# Fitting an antibody to a charged strand on an aldolase

A glutamate lay between two arginines on one strand of ketohydroxyglutarate aldolase from Actinomycetes, the target of this antibody Fv. The structures were modeled, so read every effect on binding as a prediction.

Target: MTEPVTVTVDDDGLARLPEVVAALEAAGMRVERVLAAIGAVTGTAAPDAIGDLRAVAGVDGVEPASAPFRLPPPDSDVQ

Starting Fv: VH: QVKLVQSGAEVKKPGASVKVSCKASGYNFLLEKVAWVRQAPGQGLEWIGEILPVTGSANYAQKFQGRATMTADTSTSTVYMELSSLRSEDTAVYYCARDHNERPAFDVWGQGTTVTVSS VL: DIQMTQSPSSLSASVGDRVTITCQASQDLGGDLNWYQQKPGKAPKLLIYYADTLQSGVPSRFSGSGSGTDYTFTISSLQPEDIATYYCQQSSDFTWTFGGGTKVEIK

Here is the predicted structure of the unmutated complex.
């Protein structure tokens, strides 16, 4: 049984984000979105995979997600 | 400049398969999903599925599950969509589009590939 | 799958008219709804995402509004170049459903 999770990535992980994402999938996460601007990866995983996800190099944290995460509207960004 | 360029038109007989390519440039191909959408003559837009190139993981609309297969070649920044067991109802223009991660919408589209299925 | 009901299926209006198109979803989208314009023979073009946010380079006469299950797309003053079919699309779940489209013509 899988549940929504949000993975946060540290600065080292941001520098090599495709490798971190591939490693998360290998550790049992089904990756849905890669939110590079905020250093987050969202998807689903079984509860017993959470520890393995936390062990991936470049991962800062793994949290259950209660709602889809969205970036702010572009009107807060110049042009 | 973000750009998606698709392979050329195809004519197929019922029962055959077709494989359409979509080459991406101007963005991080690995991290943004590529969606496939088709449009039969005079009809609306129909989502087929999408793939995340870095993982190769794809989601398909239920209607296409078992007939559509998406793959990504990371060395050429190219996504493929293969549709099997073709029938005349599969005659359509097939589009690829970038599904933008941070602002989920299909913000860049390929030019379309016409697939004609006729006996 | 989330069902999207778009209306009207077609409309005819004069240059300068206000045009309104609606989409109704079978469940709450939380504002996760996009609008596209498609001109004959061309790929669709994103106009609006998150229900009300204009894509870069889109003229300000285009706008979107709504929440929950009911969404509205408006052209404040129809121009000749706005002849197209317009589609809504939910972005709330993994199934990415489009509305049936609204063909807009100049009378």
């Amino acid at each position: 049984m899988t549940e929504p999770v949000t993975v946060t990535v540290d600065d080292d992980g941001l520098a090599r984000l495709p490798e971190v994402v591939a490693a998360l999938e290998a550790a049992g996460m089904r990756v849905e979105r890669v939110l590079a601007a905020i250093g987050a990866v969202t998807g689903t995983a079984a509860p017993d995979a959470i520890g393995d996800l936390r062990a991936v190099a470049g991962v800062d944290g793994v949290e259950p997600a209660s709602a889809p995460f969205r970036l702010p509207p572009p009107d807060s960004d110049v042009q | 400049q973000v750009k998606l360029v698709q392979s050329g038109a195809e004519v197929k007989k019922p029962g055959a398969s077709v494989k359409v390519s979509c080459k991406a440039s101007g963005y991080n191909f690995l991290l943004e999903k590529v969606a496939w959408v088709r449009q039969a003559p005079g009809q609306g837009l129909e989502w087929i599925g999408e793939i995340l190139p870095v993982t190769g993981s794809a989601n398909y609309a239920q209607k296409f599950q078992g007939r559509a297969t998406m793959t990504a070649d990371t060395s050429t920044s190219t996504v493929y969509m293969e549709l099997s067991s073709l029938r005349s109802e599969d005659t359509a223009v097939y589009y690829c589009a970038r599904d933008h991660n941070e602002r989920p919408a299909f913000d860049v589209w390929g030019q379309g590939t016409t697939v004609t299925v006729s006996s | 799958d989330i069902q999207m009901t778009q209306s009207p299926s077609s409309l005819s209006a004069s240059v300068g008219d206000r045009v309104t198109i609606t989409c109704q979803a079978s469940q709450d989208l939380g504002g996760d709804l996009n609008w596209y314009q498609q001109k004959p023979g061309k790929a669709p073009k994103l106009l609006i995402y998150y229900a009300d946010t204009l894509q870069s380079g889109v003229p300000s006469r285009f706008s979107g509004s709504g929440s929950g299950t009911d969404y509205t797309f408006t052209i404040s003053s129809l121009q000749p170049e706005d002849i197209a079919t317009y589609y809504c699309q939910q972005s709330s779940d993994f199934t990415w459903t489009f509305g049936g489209g609204t063909k807009v013509e100049i009378k």

Numbering is sequential along each chain. Antibody residues are marked VH or VL, and unmarked residues belong to the target.

## 1. VH p.Lys33Phe / VL p.Ser91Tyr

VH Lys33, in CDR-H1, formed a salt bridge and a backbone hydrogen bond with Glu32, while VL Ser91, in CDR-L3, had no stable contact. The pair was predicted to be tolerated, without gain, and was not kept. The phenylalanine rested against Glu32, and the tyrosine found no partner.

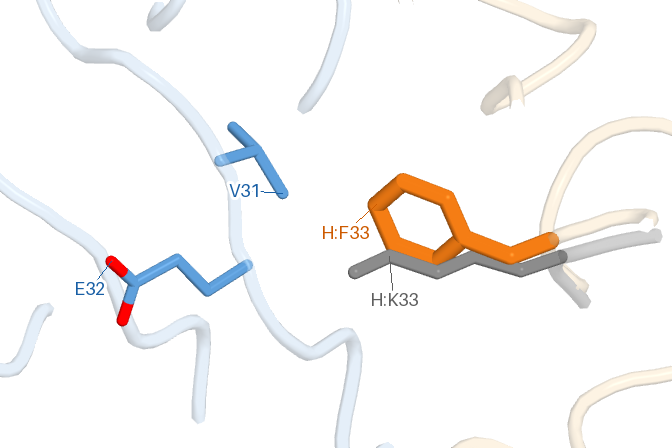
VH p.Lys33Phe near Val31 and Glu32, with the old side chain gray, the new one orange and target residues blue. The close-ups each come from a single predicted structure, whose polar contacts are dashed; a bond that most other predictions lack is treated as absent in the text.

## 2. VH p.Asn101Ser

In CDR-H3, VH Asn101 leaned on Val34 and hydrogen-bonded to its backbone. Predicted binding was stronger, making this mutant the parent sequence. Serine kept the bond without the packing, suggesting that a small polar group sufficed.

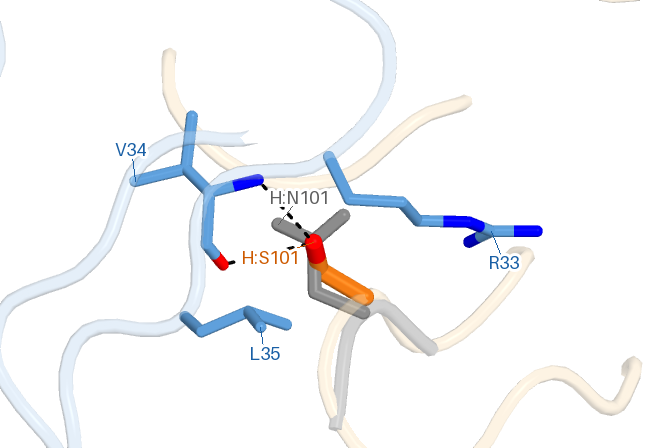
VH p.Asn101Ser beside Arg33, Val34 and Leu35.

## 3. VH p.Leu30Phe / VL p.Phe94Ile

VH Leu30 touched the helix at Pro18, and VL Phe94 lay against Glu32. Predicted binding hardly moved, so the parent sequence stayed. The new ring still met Pro18, but the isoleucine only grazed Glu32, and VH Leu31 lost Leu17 and Pro18.

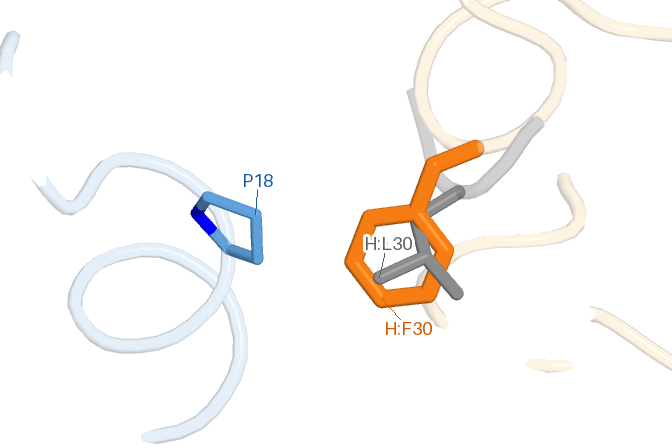
VH p.Leu30Phe next to Pro18.

## 4. VL p.Phe94Asp

An acid replaced the CDR-L3 ring that lay against Glu32. It was predicted to be tolerated but was not adopted. Aspartate made no lasting contact, and VH Asn59 lost its hydrogen bond to Arg30. The ring apparently contributed little at this stage.

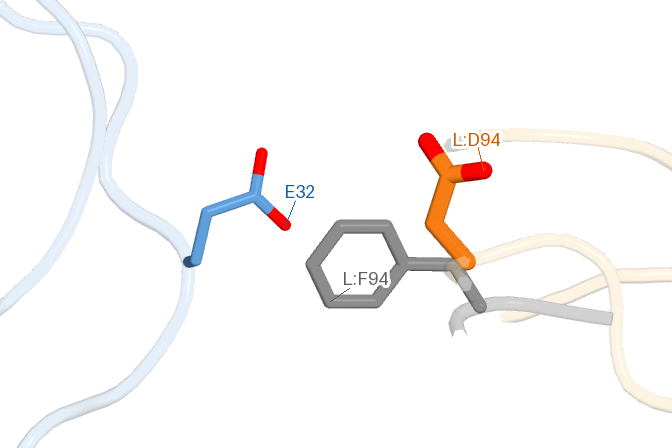
VL p.Phe94Asp near Glu32.

## 5. VH p.Ser57Arg / VL p.Thr53Asn

VH Ser57, in CDR-H2, hydrogen-bonded to Glu25, and VL Thr53, in CDR-L2, touched Pro73. The mutant came out ahead in the prediction and became the parent sequence. Arginine formed a salt bridge with Glu25 and lay along Arg30 despite their like charges, while asparagine retained Pro73. The bridge is a plausible cause, though neither mutation was tested alone.

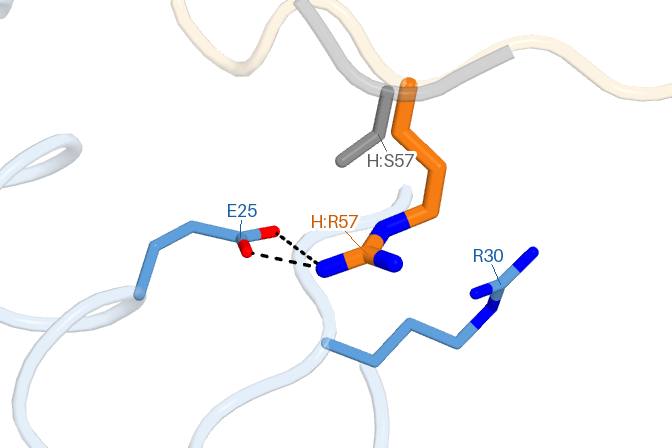
VH p.Ser57Arg with Glu25 and Arg30.

## 6. VH p.Val54Phe / VH p.Arg57Phe

VH Val54 nestled against Pro18 and Val21, and VH Arg57 paired with Glu25. Predicted binding was far weaker. Both rings reached the same partners as before, but the salt bridge vanished, and VH Leu30 and VH Leu31 left Pro18. Lost charge, crowding at the helix or both may have been responsible.

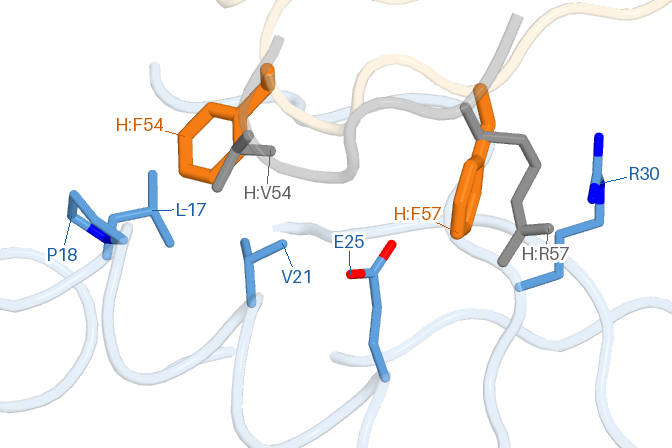
VH p.Val54Phe / VH p.Arg57Phe with Leu17, Pro18, Val21, Glu25 and Arg30.

## 7. VH p.Lys33Phe

The lysine bridging to Glu32 was now replaced on its own. This was predicted to be damaging. Phenylalanine still touched Glu32, but the pose shifted and VH His100 lost its backbone bond to Arg33. The ring probably could not make up for the lysine's polar interactions.

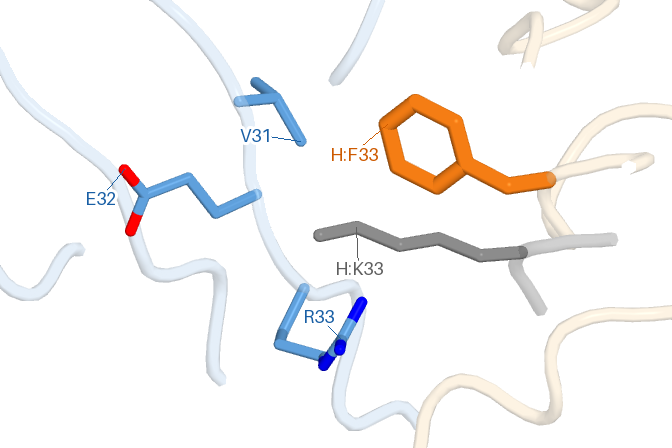
VH p.Lys33Phe beside Val31, Glu32 and Arg33.

## 8. VH p.Arg103Met / VL p.Leu29Asp

VH Arg103, in CDR-H3, rested on Pro74, whereas VL Leu29, in CDR-L1, made no regular contact. The pair was predicted to be advantageous and was carried forward. Methionine kept Pro74, aspartate stayed unengaged, and VH Asn59 gained a hydrogen bond to Glu32. Other contacts were lost, however, leaving no clear explanation.

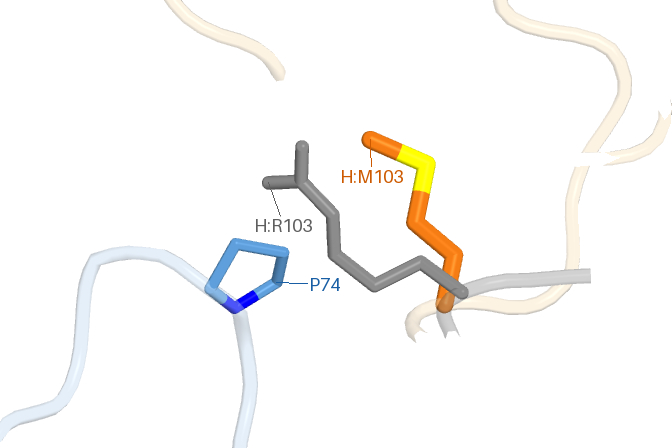
VH p.Arg103Met at Pro74.

## 9. VH p.Leu52Arg / VH p.Glu102Asp

VH Leu52 brushed Val31 and Glu32, while VH Glu102 touched Leu71 and bonded to the Ala37 backbone. The mutant fell far behind in the prediction. Arginine bonded to the Glu32 backbone, the shorter acid moved to Leu35 and Ala36, and VH Lys33 lost its salt bridge. The added positive charge may have displaced that lysine.

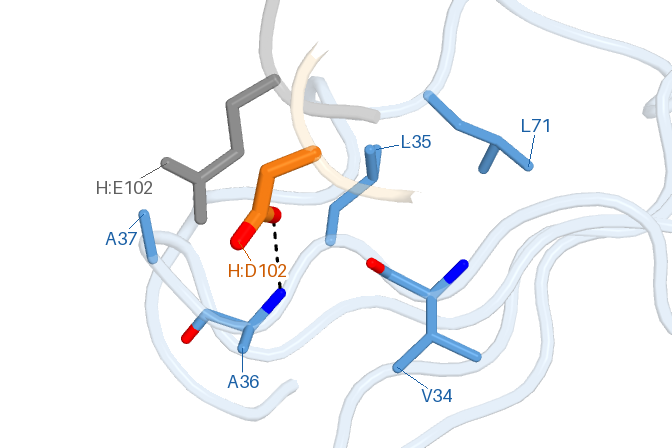
VH p.Glu102Asp among Val34, Leu35, Ala36, Ala37 and Leu71.

## 10. VL p.Asp32Val

VL Asp32, in CDR-L1, had initially paired with Arg70 but no longer had a steady partner. Predicted binding was essentially unchanged, and the parent sequence stood. Valine found no partner either, suggesting that the charge had become dispensable.

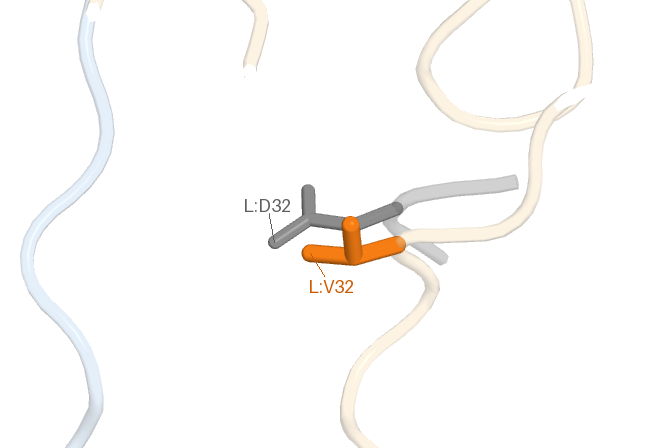
VL p.Asp32Val, with no target residue close enough to draw.

## 11. VH p.Glu102Tyr / VL p.Tyr50Thr / VL p.Trp96Tyr

VH Glu102 held Ala37 and Leu71, VL Tyr50 lay on Arg70, and VL Trp96 skimmed Arg33. Predicted binding was weaker. VH Tyr102 bonded to the backbones of Ala37 and Ile38, and VL Tyr96 to Arg33. However, threonine missed Arg70 and packing on Pro74 disappeared, losses that perhaps outweighed the new bonds.

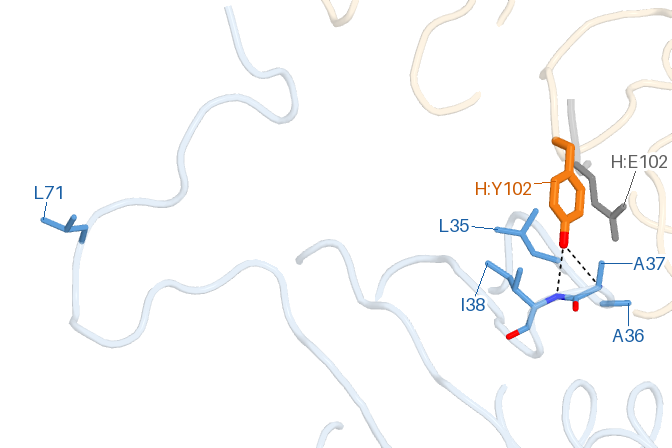
VH p.Glu102Tyr with Leu35, Ala36, Ala37, Ile38 and Leu71.

## 12. VH p.Leu52Val / VL p.Asn53Tyr

VH Leu52 lightly touched Val31 and Glu32, and VL Asn53 sat against Pro73. Together the mutations were predicted to be severely damaging. The complex could not be modeled reliably, so there were no contacts to explain why.

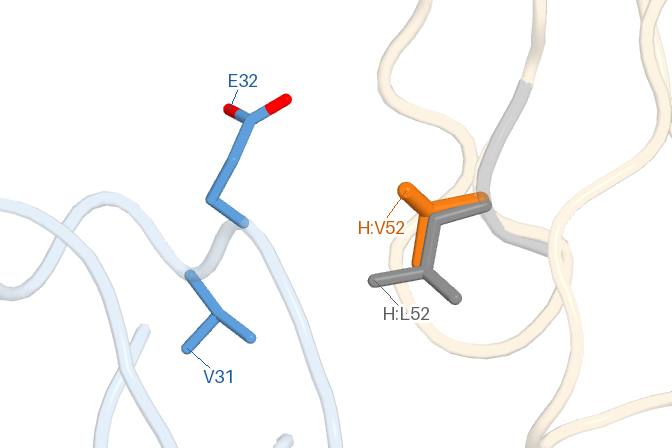
VH p.Leu52Val laid onto the parent sequence's pose, near Val31 and Glu32.

## 13. VH p.Lys33Phe / VL p.Asp32Val / VL p.Ser91Tyr

VH Lys33 still bridged to Glu32 and lay close to the like-charged Arg33. Neither VL residue had a persistent contact. This combination came out ahead in the prediction and became the parent sequence.

VL Tyr91 now packed against Glu32 and hydrogen-bonded to it, while VH Phe33 and VL Val32 made only glancing contacts. VL Phe94 gained Arg30, and VH Glu102 regained Leu35 and Ala36. Tyrosine may have taken over as the glutamate's partner, though it had not done so in mutant 1, so the benefit seemed to depend on context.

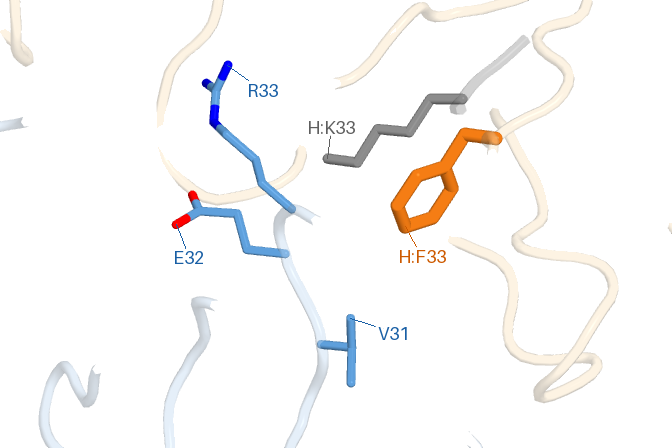
VH p.Lys33Phe with Val31, Glu32 and Arg33.

## 14. VL p.Phe94Val

By now VL Phe94 spanned Arg30, Glu32 and Thr44. Valine was predicted to be damaging. It reached only Glu32, and VL Tyr91 lost its hold on that residue. The ring, once replaceable, had apparently become a support for the rearranged interface.

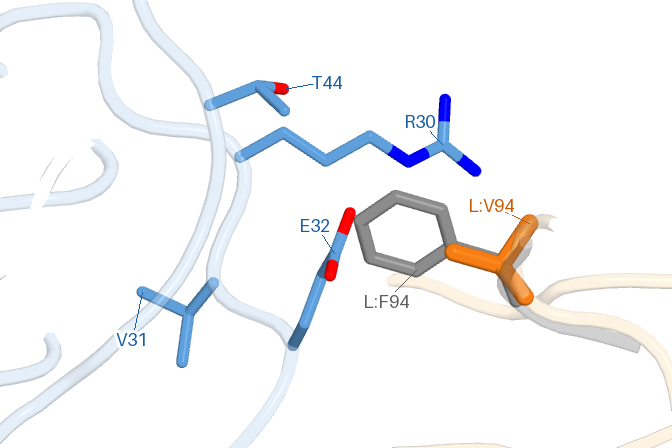
VL p.Phe94Val facing Arg30, Val31, Glu32 and Thr44.

## 15. VH p.Leu31Ile / VL p.Phe94Glu

VH Leu31 packed against Leu17, Pro18 and Val34, while VL Phe94 covered Arg30, Glu32 and Thr44. Predicted binding was much weaker. The Fv adopted a different pose, with isoleucine at Thr6, Glu63 and Ala65, and glutamate on the Leu35–Ala37 stretch. Either substitution could have undermined the original fit.

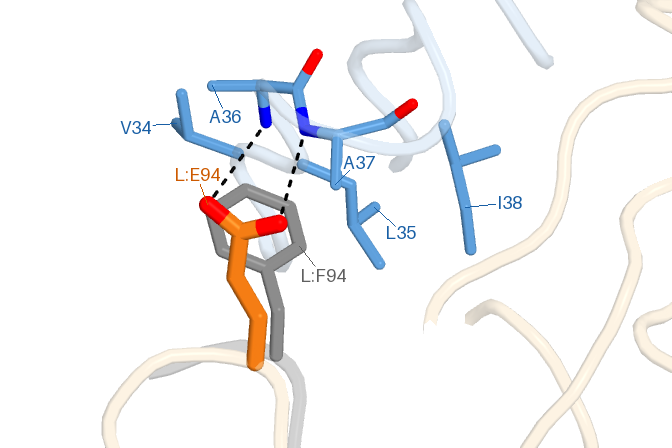
VL p.Phe94Glu near Val34, Leu35, Ala36, Ala37 and Ile38, with the old binder laid onto the new pose.

## What the predictions favor

Mutant 13 was the best design, with a confidently modeled interface and predicted binding far stronger than at the start. It carried VH p.Lys33Phe / p.Ser57Arg / p.Asn101Ser / p.Arg103Met and VL p.Leu29Asp / p.Asp32Val / p.Thr53Asn / p.Ser91Tyr.

Final Fv: VH: QVKLVQSGAEVKKPGASVKVSCKASGYNFLLEFVAWVRQAPGQGLEWIGEILPVTGRANYAQKFQGRATMTADTSTSTVYMELSSLRSEDTAVYYCARDHSEMPAFDVWGQGTTVTVSS VL: DIQMTQSPSSLSASVGDRVTITCQASQDDGGVLNWYQQKPGKAPKLLIYYADNLQSGVPSRFSGSGSGTDYTFTISSLQPEDIATYYCQQYSDFTWTFGGGTKVEIK

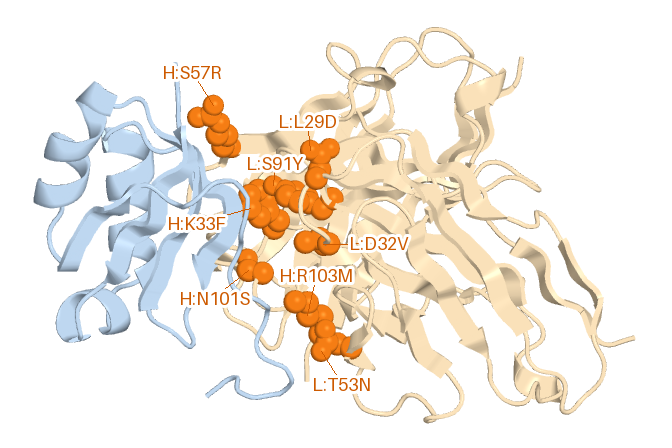
The final complex, with the target pale blue, the binder pale orange and side chains that differ from the start as orange spheres.

At the helix, the predictions favored aliphatic side chains around Pro18 (VH Leu30, Leu31 and Val54) and a positive charge, VH Arg57, opposite Glu25. On the strand, they favored a polar partner for Glu32, ultimately VL Tyr91, with an aromatic ring at VL 94 across Arg30 and Thr44. In CDR-H3, a small serine suited VH 101, while VH Glu102 reached the backbone of Ala36 and Ala37.

The models argued against removing VH Lys33 alone or shrinking VL Phe94 once it spanned the strand. Paired rings at VH 54 and 57 were also disfavored. So were replacements of VH Leu31, Leu52 or Glu102, although those were only tested alongside other mutations.